Interviewer: A loop tyrosine, flanked by arginine and proline, marks this site on cytochrome c from Hyphomicrobiales. The binder is an antibody Fv, numbered sequentially along each chain.

Target: MATTAAQAISPAEQRGKTLALTYCAKCHAVDRHSESPLKIAPPFRTLHTRYPIDELGEALAEGIDTGHPTMPMFRFEPDQVNDLLAYLRTLE

Starting design: VH: EVQLVESGGGLVQPGRSLRLSCAASGFTFSSSLMHWVRQAPGKGLEWVSGIFSKTGTTDYADSVKGRFTISRDNAKNSLYLQMNSLRAEDTALYYCAKDSFNVQYLIRLMEYWGQGTLVTVSS VL: DIQMTQSPSSLSASVGDRVTITCRASQSTDYGVNWFQHKPGKAPKLLIYGDDNLQSGVPSRFSGSGSGTDFTLTISSLQPEDFATYYCQQELGYARRTFGQGTKLEIK

Predicted complex (target, then binder):
């Protein structure tokens, strides 16, 4: 497994990666190569093809509860949202 | 609780213009991806256009590109479709639709629809 | 753009029948296929999303399956309220969507 693209170069990107691993990886692939544990949850690297990444910010901050028992509702602070978006952009 | 109410349909001659409106309530309009979808008499559903909330990014079906313009006014919770250079084949029931956004799966689903407004283009 | 072709265009069936409707995409994508029910005078209703996920509030007699370019909607035991036109929908990225031409399910 190659590790050549491992460097998120800004502190925001690194914090975003940590948030993704902590809160999103149960359902999504959050790296460049793996498949998502849940097929309905697209890999993070594909999200930019589905919609503009900037469209995520408000939804992540609002933390809408989906009721799914294996992926609990999350409500992120504005700084955390910005960090997650910074990380997502590194995966485009 | 989500409500979408279309208006502005009517009878219009080919080559003329018409503006459709969709009044939205029961959700945060300013964070929603909105669409227009139409159904010509005796035909199936046809996606027409969509507009994102934050970026304002728009898309159009090839059949209407260059003639139709989607827009939104977030202060008025309203979606619009400006239809120019109308043709007989634009005759249809026009639906306003809203994607729901599943934050857990980060997917968008065209879940909520209005009842439609009828546009008839006839000479 | 991707074209979605449904089969059959119409069919007649009786209450209690098992019904299968198919949808073929002209190209494979990584995006999901959704299914809608549409009754005269009503707005379309989302039934299935992401190929095989049942939307909340939709009866369990509806199911979806498929992958690649071939997708199916199945009604395991047809009920009187199921007579409608059914559409598959392919996501094309961003706001773009494309519908199949529809399958009209009529009472026999």
């Amino acid at each position: 497994m190659a590790t050549t693209a491992a460097q998120a170069i800004s502190p925001a990107e690194q914090r975003g990666k940590t948030l993704a691993l902590t809160y999103c990886a149960k359902c999504h692939a959050v790296d460049r190569h793996s498949e998502s544990p849940l097929k309905i949850a697209p890999p993070f690297r594909t999200l930019h093809t589905r919609y503009p990444i900037d469209e995520l910010g408000e939804a992540l901050a609002e933390g809408i509860d989906t009721g799914h028992p294996t992926m609990p509702m999350f409500r992120f602070e504005p700084d955390q949202v910005n960090d997650l978006l910074a990380y997502l952009r590194t995966l485009e | 609780e989500v409500q979408l109410v279309e208006s502005g349909g009517g009878l219009v001659q080919p080559g003329r213009s018409l503006r459709l409106s969709c009044a939205a309530s029961g959700f945060t309009f300013s964070s929603s991806l909105m669409h227009w979808v139409r159904q010509a008499p005796g035909k199936g559903l046809e996606w027409v256009s969509g507009i994102f909330s934050k970026t304002g990014t728009t898309d159009y079906a090839d059949s209407v590109k260059g003639r139709f313009t989607i827009s939104r006014d977030n202060a008025k919770n309203s979606l619009y479709l400006q239809m120019n250079s109308l043709r007989a084949e634009d005759t249809a029931l026009y639906y306003c639709a809203k994607d729901s956004f599943n934050v857990q799966y980060l997917i968008r689903l065209m879940e909520y629809w209005g009842q439609g407004t009828l546009v008839t283009v006839s000479s | 753009d991707i074209q979605m072709t449904q089969s059959p265009s119409s069919l007649s069936a009786s209450v209690g029948d098992r019904v299968t409707i198919t949808c073929r995409a002209s190209q494979s994508t990584d995006y999901g296929v959704n299914w809608f029910q549409h009754k005269p005078g009503k707005a379309p209703k989302l039934l299935i999303y992401g190929d095989d996920n049942l939307q909340s509030g939709v009866p369990s007699r509806f199911s979806g399956s498929g992958s690649g370019t071939d997708f199916t909607l199945t009604i395991s035991s047809l009920q009187p309220e199921d007579f409608a036109t059914y559409y598959c929908q392919q996501e094309l990225g961003y706001a773009r969507r494309t519908f199949g031409q529809g399958t009209k399910l009529e009472i026999k």

Designer: Every structure and binding outcome here is computed from models of the complex, not measured.

Interviewer: Is light-chain tyrosine 94 to threonine deleterious to binding?

Designer: Yes, it is predicted to be. This CDR-L3 tyrosine lies against the target's Thr49, Arg50, Tyr51 and Pro52 and hydrogen-bonds to its His48 backbone. Threonine keeps only the backbone bond with Arg50, apparently too short to cover that stretch. Tyrosine stays.

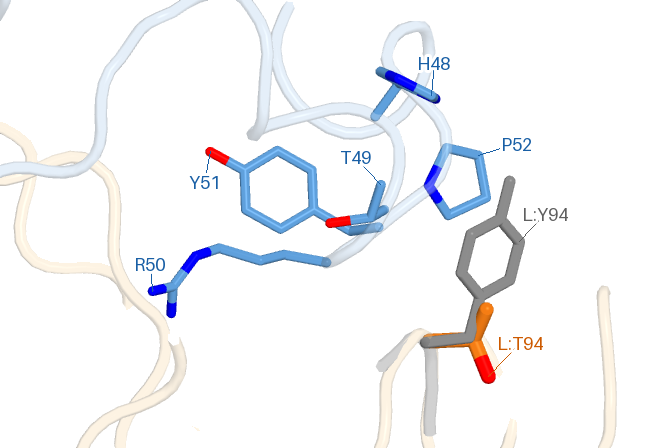
Light-chain tyrosine 94 (gray) to threonine (orange), with target His48 through Pro52 in blue. These views use one predicted model apiece and draw its polar contacts as dashes; some don't hold up in repeat predictions, and the text doesn't count them.

Interviewer: Would light-chain glycine 32 to leucine make it bind any differently?

Designer: Yes, more strongly, by prediction. Glycine in CDR-L1 makes no steady contact, whereas leucine reaches the target's Lys39 and Ile40, probably burying exposed hydrocarbon. This becomes the best design so far.

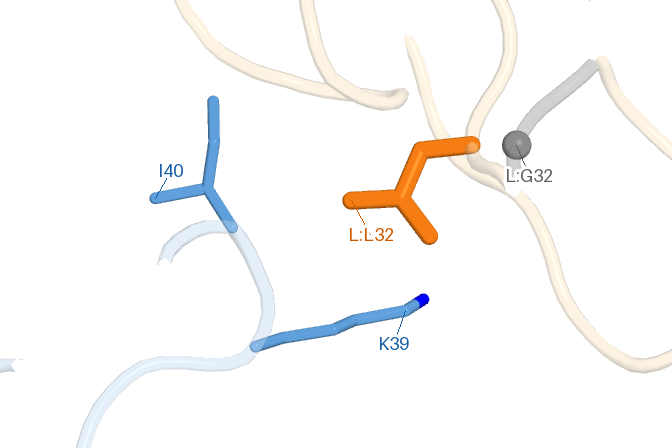
Light-chain glycine 32 to leucine, with target Lys39 and Ile40.

Interviewer: Is light-chain glycine 50 to threonine likely to gain or lose affinity?

Designer: It is expected to lose affinity. Threonine brings CDR-L2 against the target's Ile40, but light-chain Leu32 loses that same residue, and heavy-chain Arg108 loses its bond to the target's Glu55 backbone. That suggests crowding. Glycine stays.

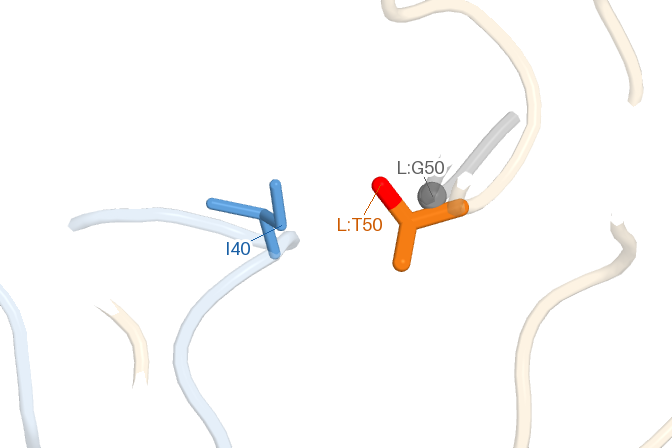
Light-chain glycine 50 to threonine, with target Ile40.

Interviewer: With light-chain glutamate 91 to arginine, would the antibody lose grip?

Designer: Yes, its predicted grip loosens greatly, so glutamate remains. This CDR-L3 residue only grazes the target's Arg50. Reversing its charge could cause repulsion, but the variant cannot be placed reliably on the target, so the cause is uncertain.

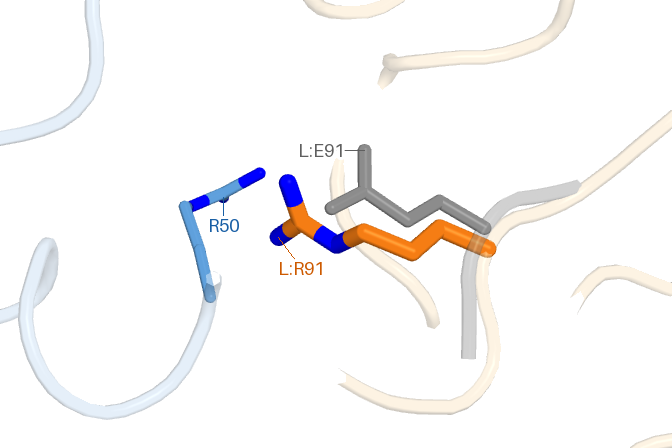
Light-chain glutamate 91 to arginine, laid onto the earlier design's pose, with target Arg50.

Interviewer: Is heavy-chain serine 31 to alanine an upgrade?

Designer: No, it is a predicted sideways move and is dropped. Alanine in CDR-H1 still rests on the target's Glu58 but lacks the hydroxyl that bonds to Glu62. New contacts from heavy-chain Gln104 and Tyr105 to the target's Met71 and Ala41 may compensate.

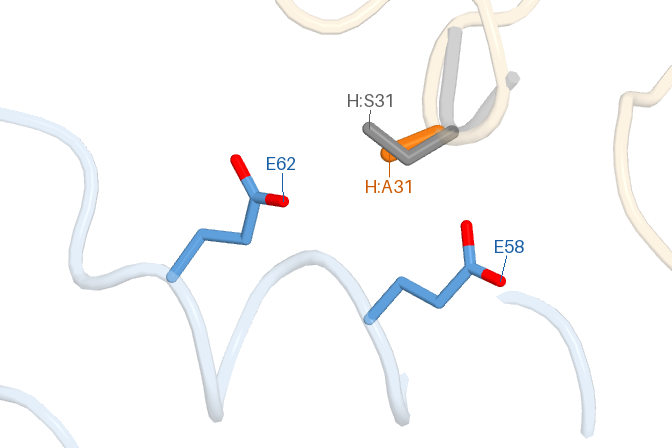
Heavy-chain serine 31 to alanine, with target Glu58 and Glu62.

Interviewer: Does heavy-chain arginine 108 to tyrosine reduce the hold on the target?

Designer: No, the modelled hold becomes firmer. This CDR-H3 position trades a hydrogen bond to the target's Glu55 backbone for packing against its Tyr51, which heavy-chain Phe101 now touches too. Aromatic neighbors plausibly suit that loop tyrosine. The mutation joins light-chain Leu32 in the best design so far.

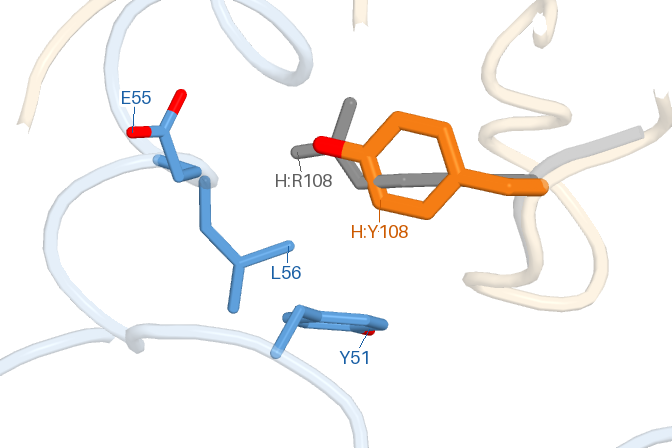
Heavy-chain arginine 108 to tyrosine, with target Tyr51, Glu55 and Leu56.

Interviewer: Is light-chain asparagine 53 to isoleucine deleterious?

Designer: No, it is computed to be neutral. Asparagine in CDR-L2 brushes the target's Ile40, and isoleucine settles against it. The nonpolar match brings no clear benefit, and the variant is set aside.

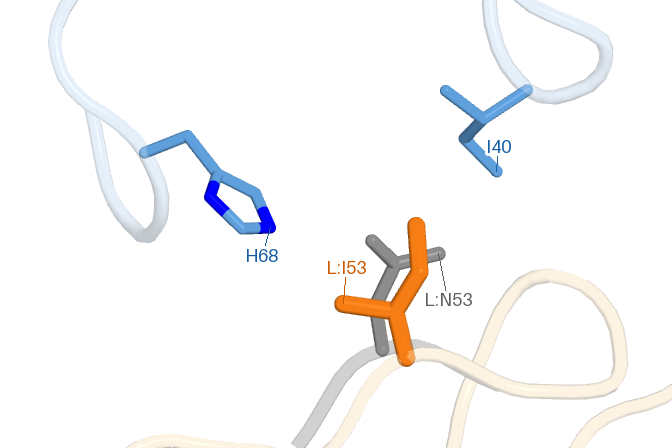
Light-chain asparagine 53 to isoleucine, with target Ile40 and His68.

Interviewer: Would heavy-chain leucine 33 to lysine change binding?

Designer: No, predicted binding is essentially the same. Neither side chain at this CDR-H1 position has a lasting target contact, which may explain the tolerance. The best design so far is unchanged.

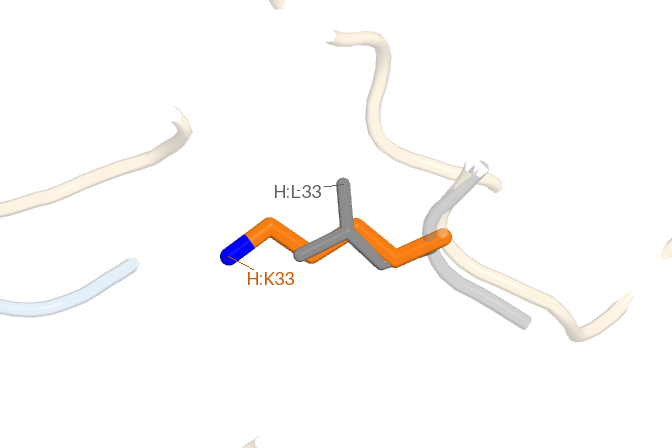
Heavy-chain leucine 33 to lysine, with no target residue close enough to draw.

Interviewer: Should heavy-chain lysine 98 to arginine gain or lose affinity?

Designer: Likely neither; predicted affinity holds. The swap preserves the charge at the base of CDR-H3. A faint contact with the target's Asp65 disappears, while heavy-chain Ser30 gains a hydrogen bond to target Glu58. Lysine stays.

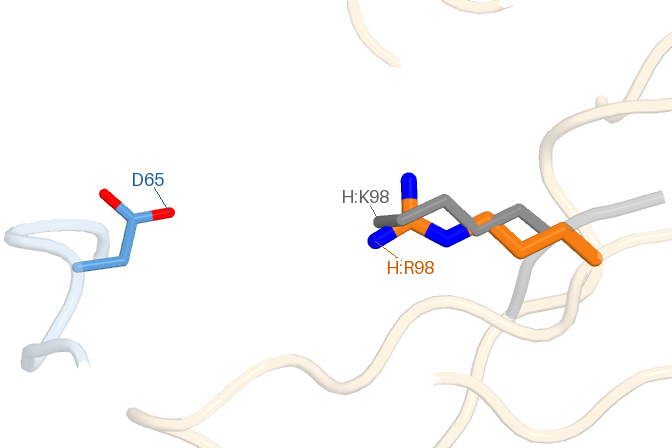
Heavy-chain lysine 98 to arginine, with target Asp65.

Interviewer: Would heavy-chain threonine 28 to tyrosine loosen the grip?

Designer: No, the modelled grip stays about the same. Threonine in CDR-H1 skims the target's Glu62 and Asp65. Tyrosine leans on Glu62, but a ring against a carboxylate may offer little. It is not kept.

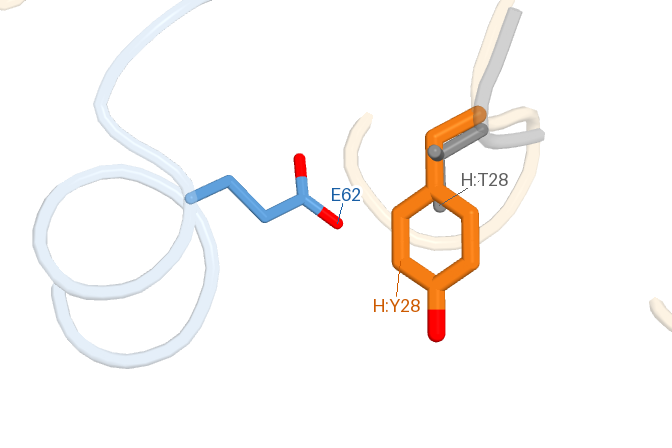
Heavy-chain threonine 28 to tyrosine, with target Glu62.

Interviewer: Take heavy-chain serine 30 to asparagine, light-chain glycine 50 to glutamate and light-chain aspartate 51 to serine together. Is that an upgrade?

Designer: No, it is a predicted downgrade and is discarded. Heavy-chain Asn30, like serine, only grazes the target's Glu58. Light-chain Glu50 meets the target's Ile40 and forms a salt bridge with its Arg50. The salt bridge to target Lys39 passes from light-chain Asp51 to neighboring Asp52. Meanwhile, light-chain Tyr31 comes off the target's Arg50, and light-chain Leu32 off its Lys39 and Ile40. The lost packing may outweigh the gains, though no single mutation can be blamed.

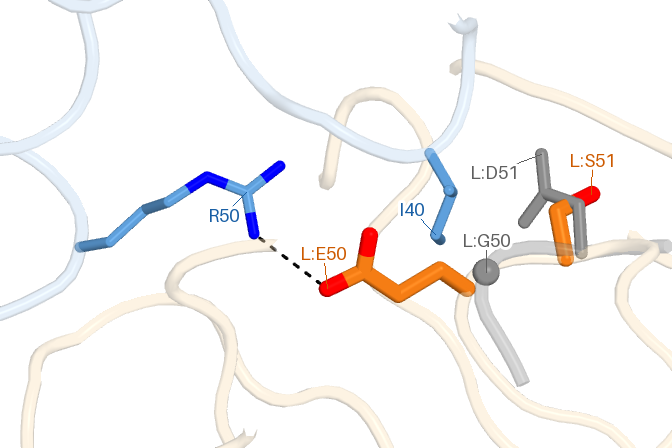
Light-chain glycine 50 to glutamate and aspartate 51 to serine, with target Ile40 and Arg50 and the old binder laid onto the new pose.

Interviewer: Does heavy-chain threonine 28 to glutamine reduce the hold?

Designer: No, the predicted hold is unaffected. The longer glutamine touches and hydrogen-bonds to the target's Glu62, which threonine only skims. As with tyrosine, closer contact yields no clear gain, so threonine stays.

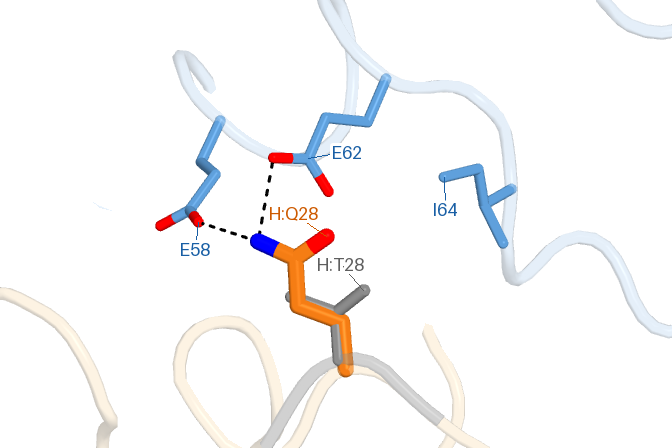
Heavy-chain threonine 28 to glutamine, with target Glu58, Glu62 and Ile64.

Interviewer: Is it deleterious to combine heavy-chain serine 31 to glycine, heavy-chain tyrosine 108 to histidine and light-chain tyrosine 31 to isoleucine?

Designer: No, the combination is predicted to be neutral. Histidine keeps a ring against the target's Tyr51, perhaps preserving what tyrosine supplies. Glycine still grazes target Glu58, while isoleucine retains little contact with target Arg50. Heavy-chain Gln104 gains target Cys27, but heavy-chain Ser53 loses a bond to target Glu55, and light-chain Asp51 loses packing on target Lys39. None is carried forward.

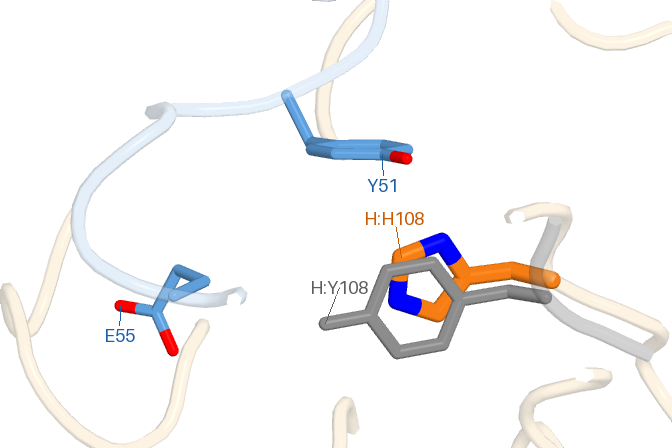
Heavy-chain tyrosine 108 to histidine, with target Tyr51 and Glu55.

Interviewer: Would heavy-chain lysine 98 to tyrosine, heavy-chain leucine 106 to tyrosine and light-chain tyrosine 49 to phenylalanine together alter binding?

Designer: No, computed binding hardly differs. Heavy-chain Leu106 sits among the target's His28, Phe44 and Leu47; tyrosine also reaches its Leu56 and Leu60 and keeps the backbone bond to Tyr51. Heavy-chain Tyr98 brushes target Thr66 instead of Asp65, and light-chain Phe49, in the framework, stays on target Ile40. Light-chain Asp51 again loses packing on target Lys39. The pocket seems to accept a larger residue, but this set is dropped.

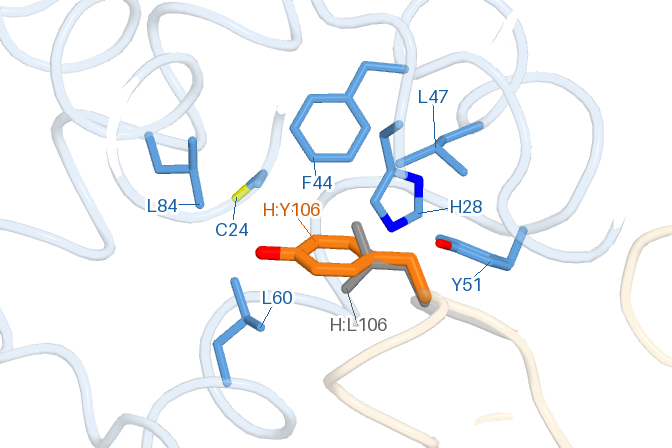
Heavy-chain leucine 106 to tyrosine, with target residues including His28, Phe44, Leu47, Tyr51 and Leu60.

Interviewer: Is affinity likely to rise or fall with heavy-chain leucine 33 to lysine, heavy-chain asparagine 102 to serine and light-chain asparagine 53 to isoleucine?

Designer: It is expected to rise, and all three are kept. Heavy-chain Ser102 in CDR-H3 hydrogen-bonds to the target's Thr66, where asparagine has no steady contact. Light-chain Ile53 rests on target Ile40, while heavy-chain Lys33 remains unengaged. Heavy-chain Ser53 and Lys54 also gain target Glu58, and heavy-chain Ser31 gains target Glu62. The lysine and isoleucine are each neutral alone, which hints at serine, but the benefit may need the combination.

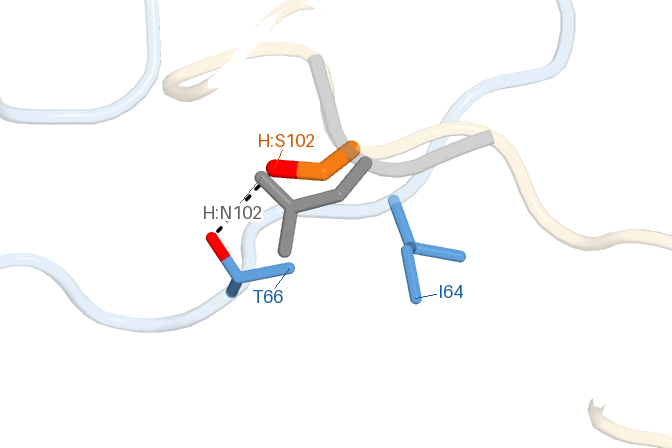
Heavy-chain asparagine 102 to serine, with target Ile64 and Thr66.

Interviewer: Would light-chain glycine 50 to isoleucine cost any grip?

Designer: Yes, the predicted grip loosens. Glycine scarcely reaches the target's Lys39 and Ile40. Isoleucine presses on Ile40, but heavy-chain Ile107 loses it, and heavy-chain Val103 loses target Leu60 and Ile64. New contacts with the target's Met71 and Thr66 apparently fall short of compensating. Again, a side chain here seems to displace its neighbors, so glycine stays.

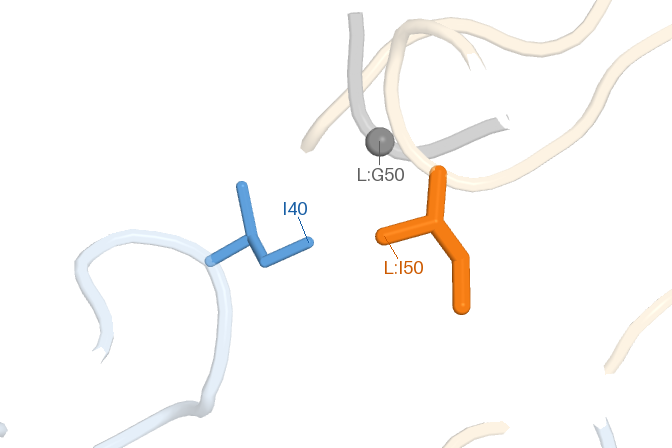
Light-chain glycine 50 to isoleucine, with target Ile40.

Interviewer: Which design is best overall?

Designer: The one with light-chain Leu32 and Ile53 and heavy-chain Lys33, Ser102 and Tyr108. It is predicted to bind far better than the start, with a confidently modelled interface.

Final design: VH: EVQLVESGGGLVQPGRSLRLSCAASGFTFSSSKMHWVRQAPGKGLEWVSGIFSKTGTTDYADSVKGRFTISRDNAKNSLYLQMNSLRAEDTALYYCAKDSFSVQYLIYLMEYWGQGTLVTVSS VL: DIQMTQSPSSLSASVGDRVTITCRASQSTDYLVNWFQHKPGKAPKLLIYGDDILQSGVPSRFSGSGSGTDFTLTISSLQPEDFATYYCQQELGYARRTFGQGTKLEIK

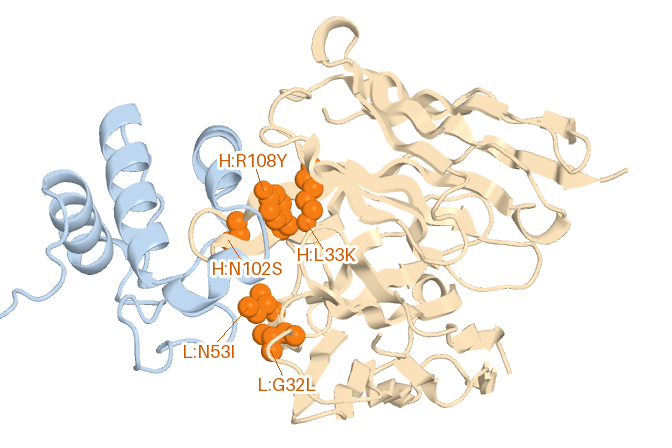
The final complex, with the target pale blue, the binder pale orange and side chains that differ from the start as orange spheres.

Interviewer: What does this target want from a binder?

Designer: The predictions favor aromatic rings around the target's Tyr51, supplied by light-chain Tyr94 and heavy-chain Phe52, Phe101 and Tyr108. They favor nonpolar packing too: light-chain Leu32 and heavy-chain Ile107 on target Ile40, and leucine or tyrosine at heavy-chain 106 beside target Phe44 and Leu47.

Polar groups complete the modelled interface. Heavy-chain Ser53 and Thr55 offer hydroxyls to target Glu55, while heavy-chain Ser102 and Gln104 bond to target Thr66.

The predictions argue against shrinking light-chain Tyr94 to threonine, making light-chain Glu91 an arginine, or enlarging light-chain Gly50, where each new contact comes at the expense of existing ones.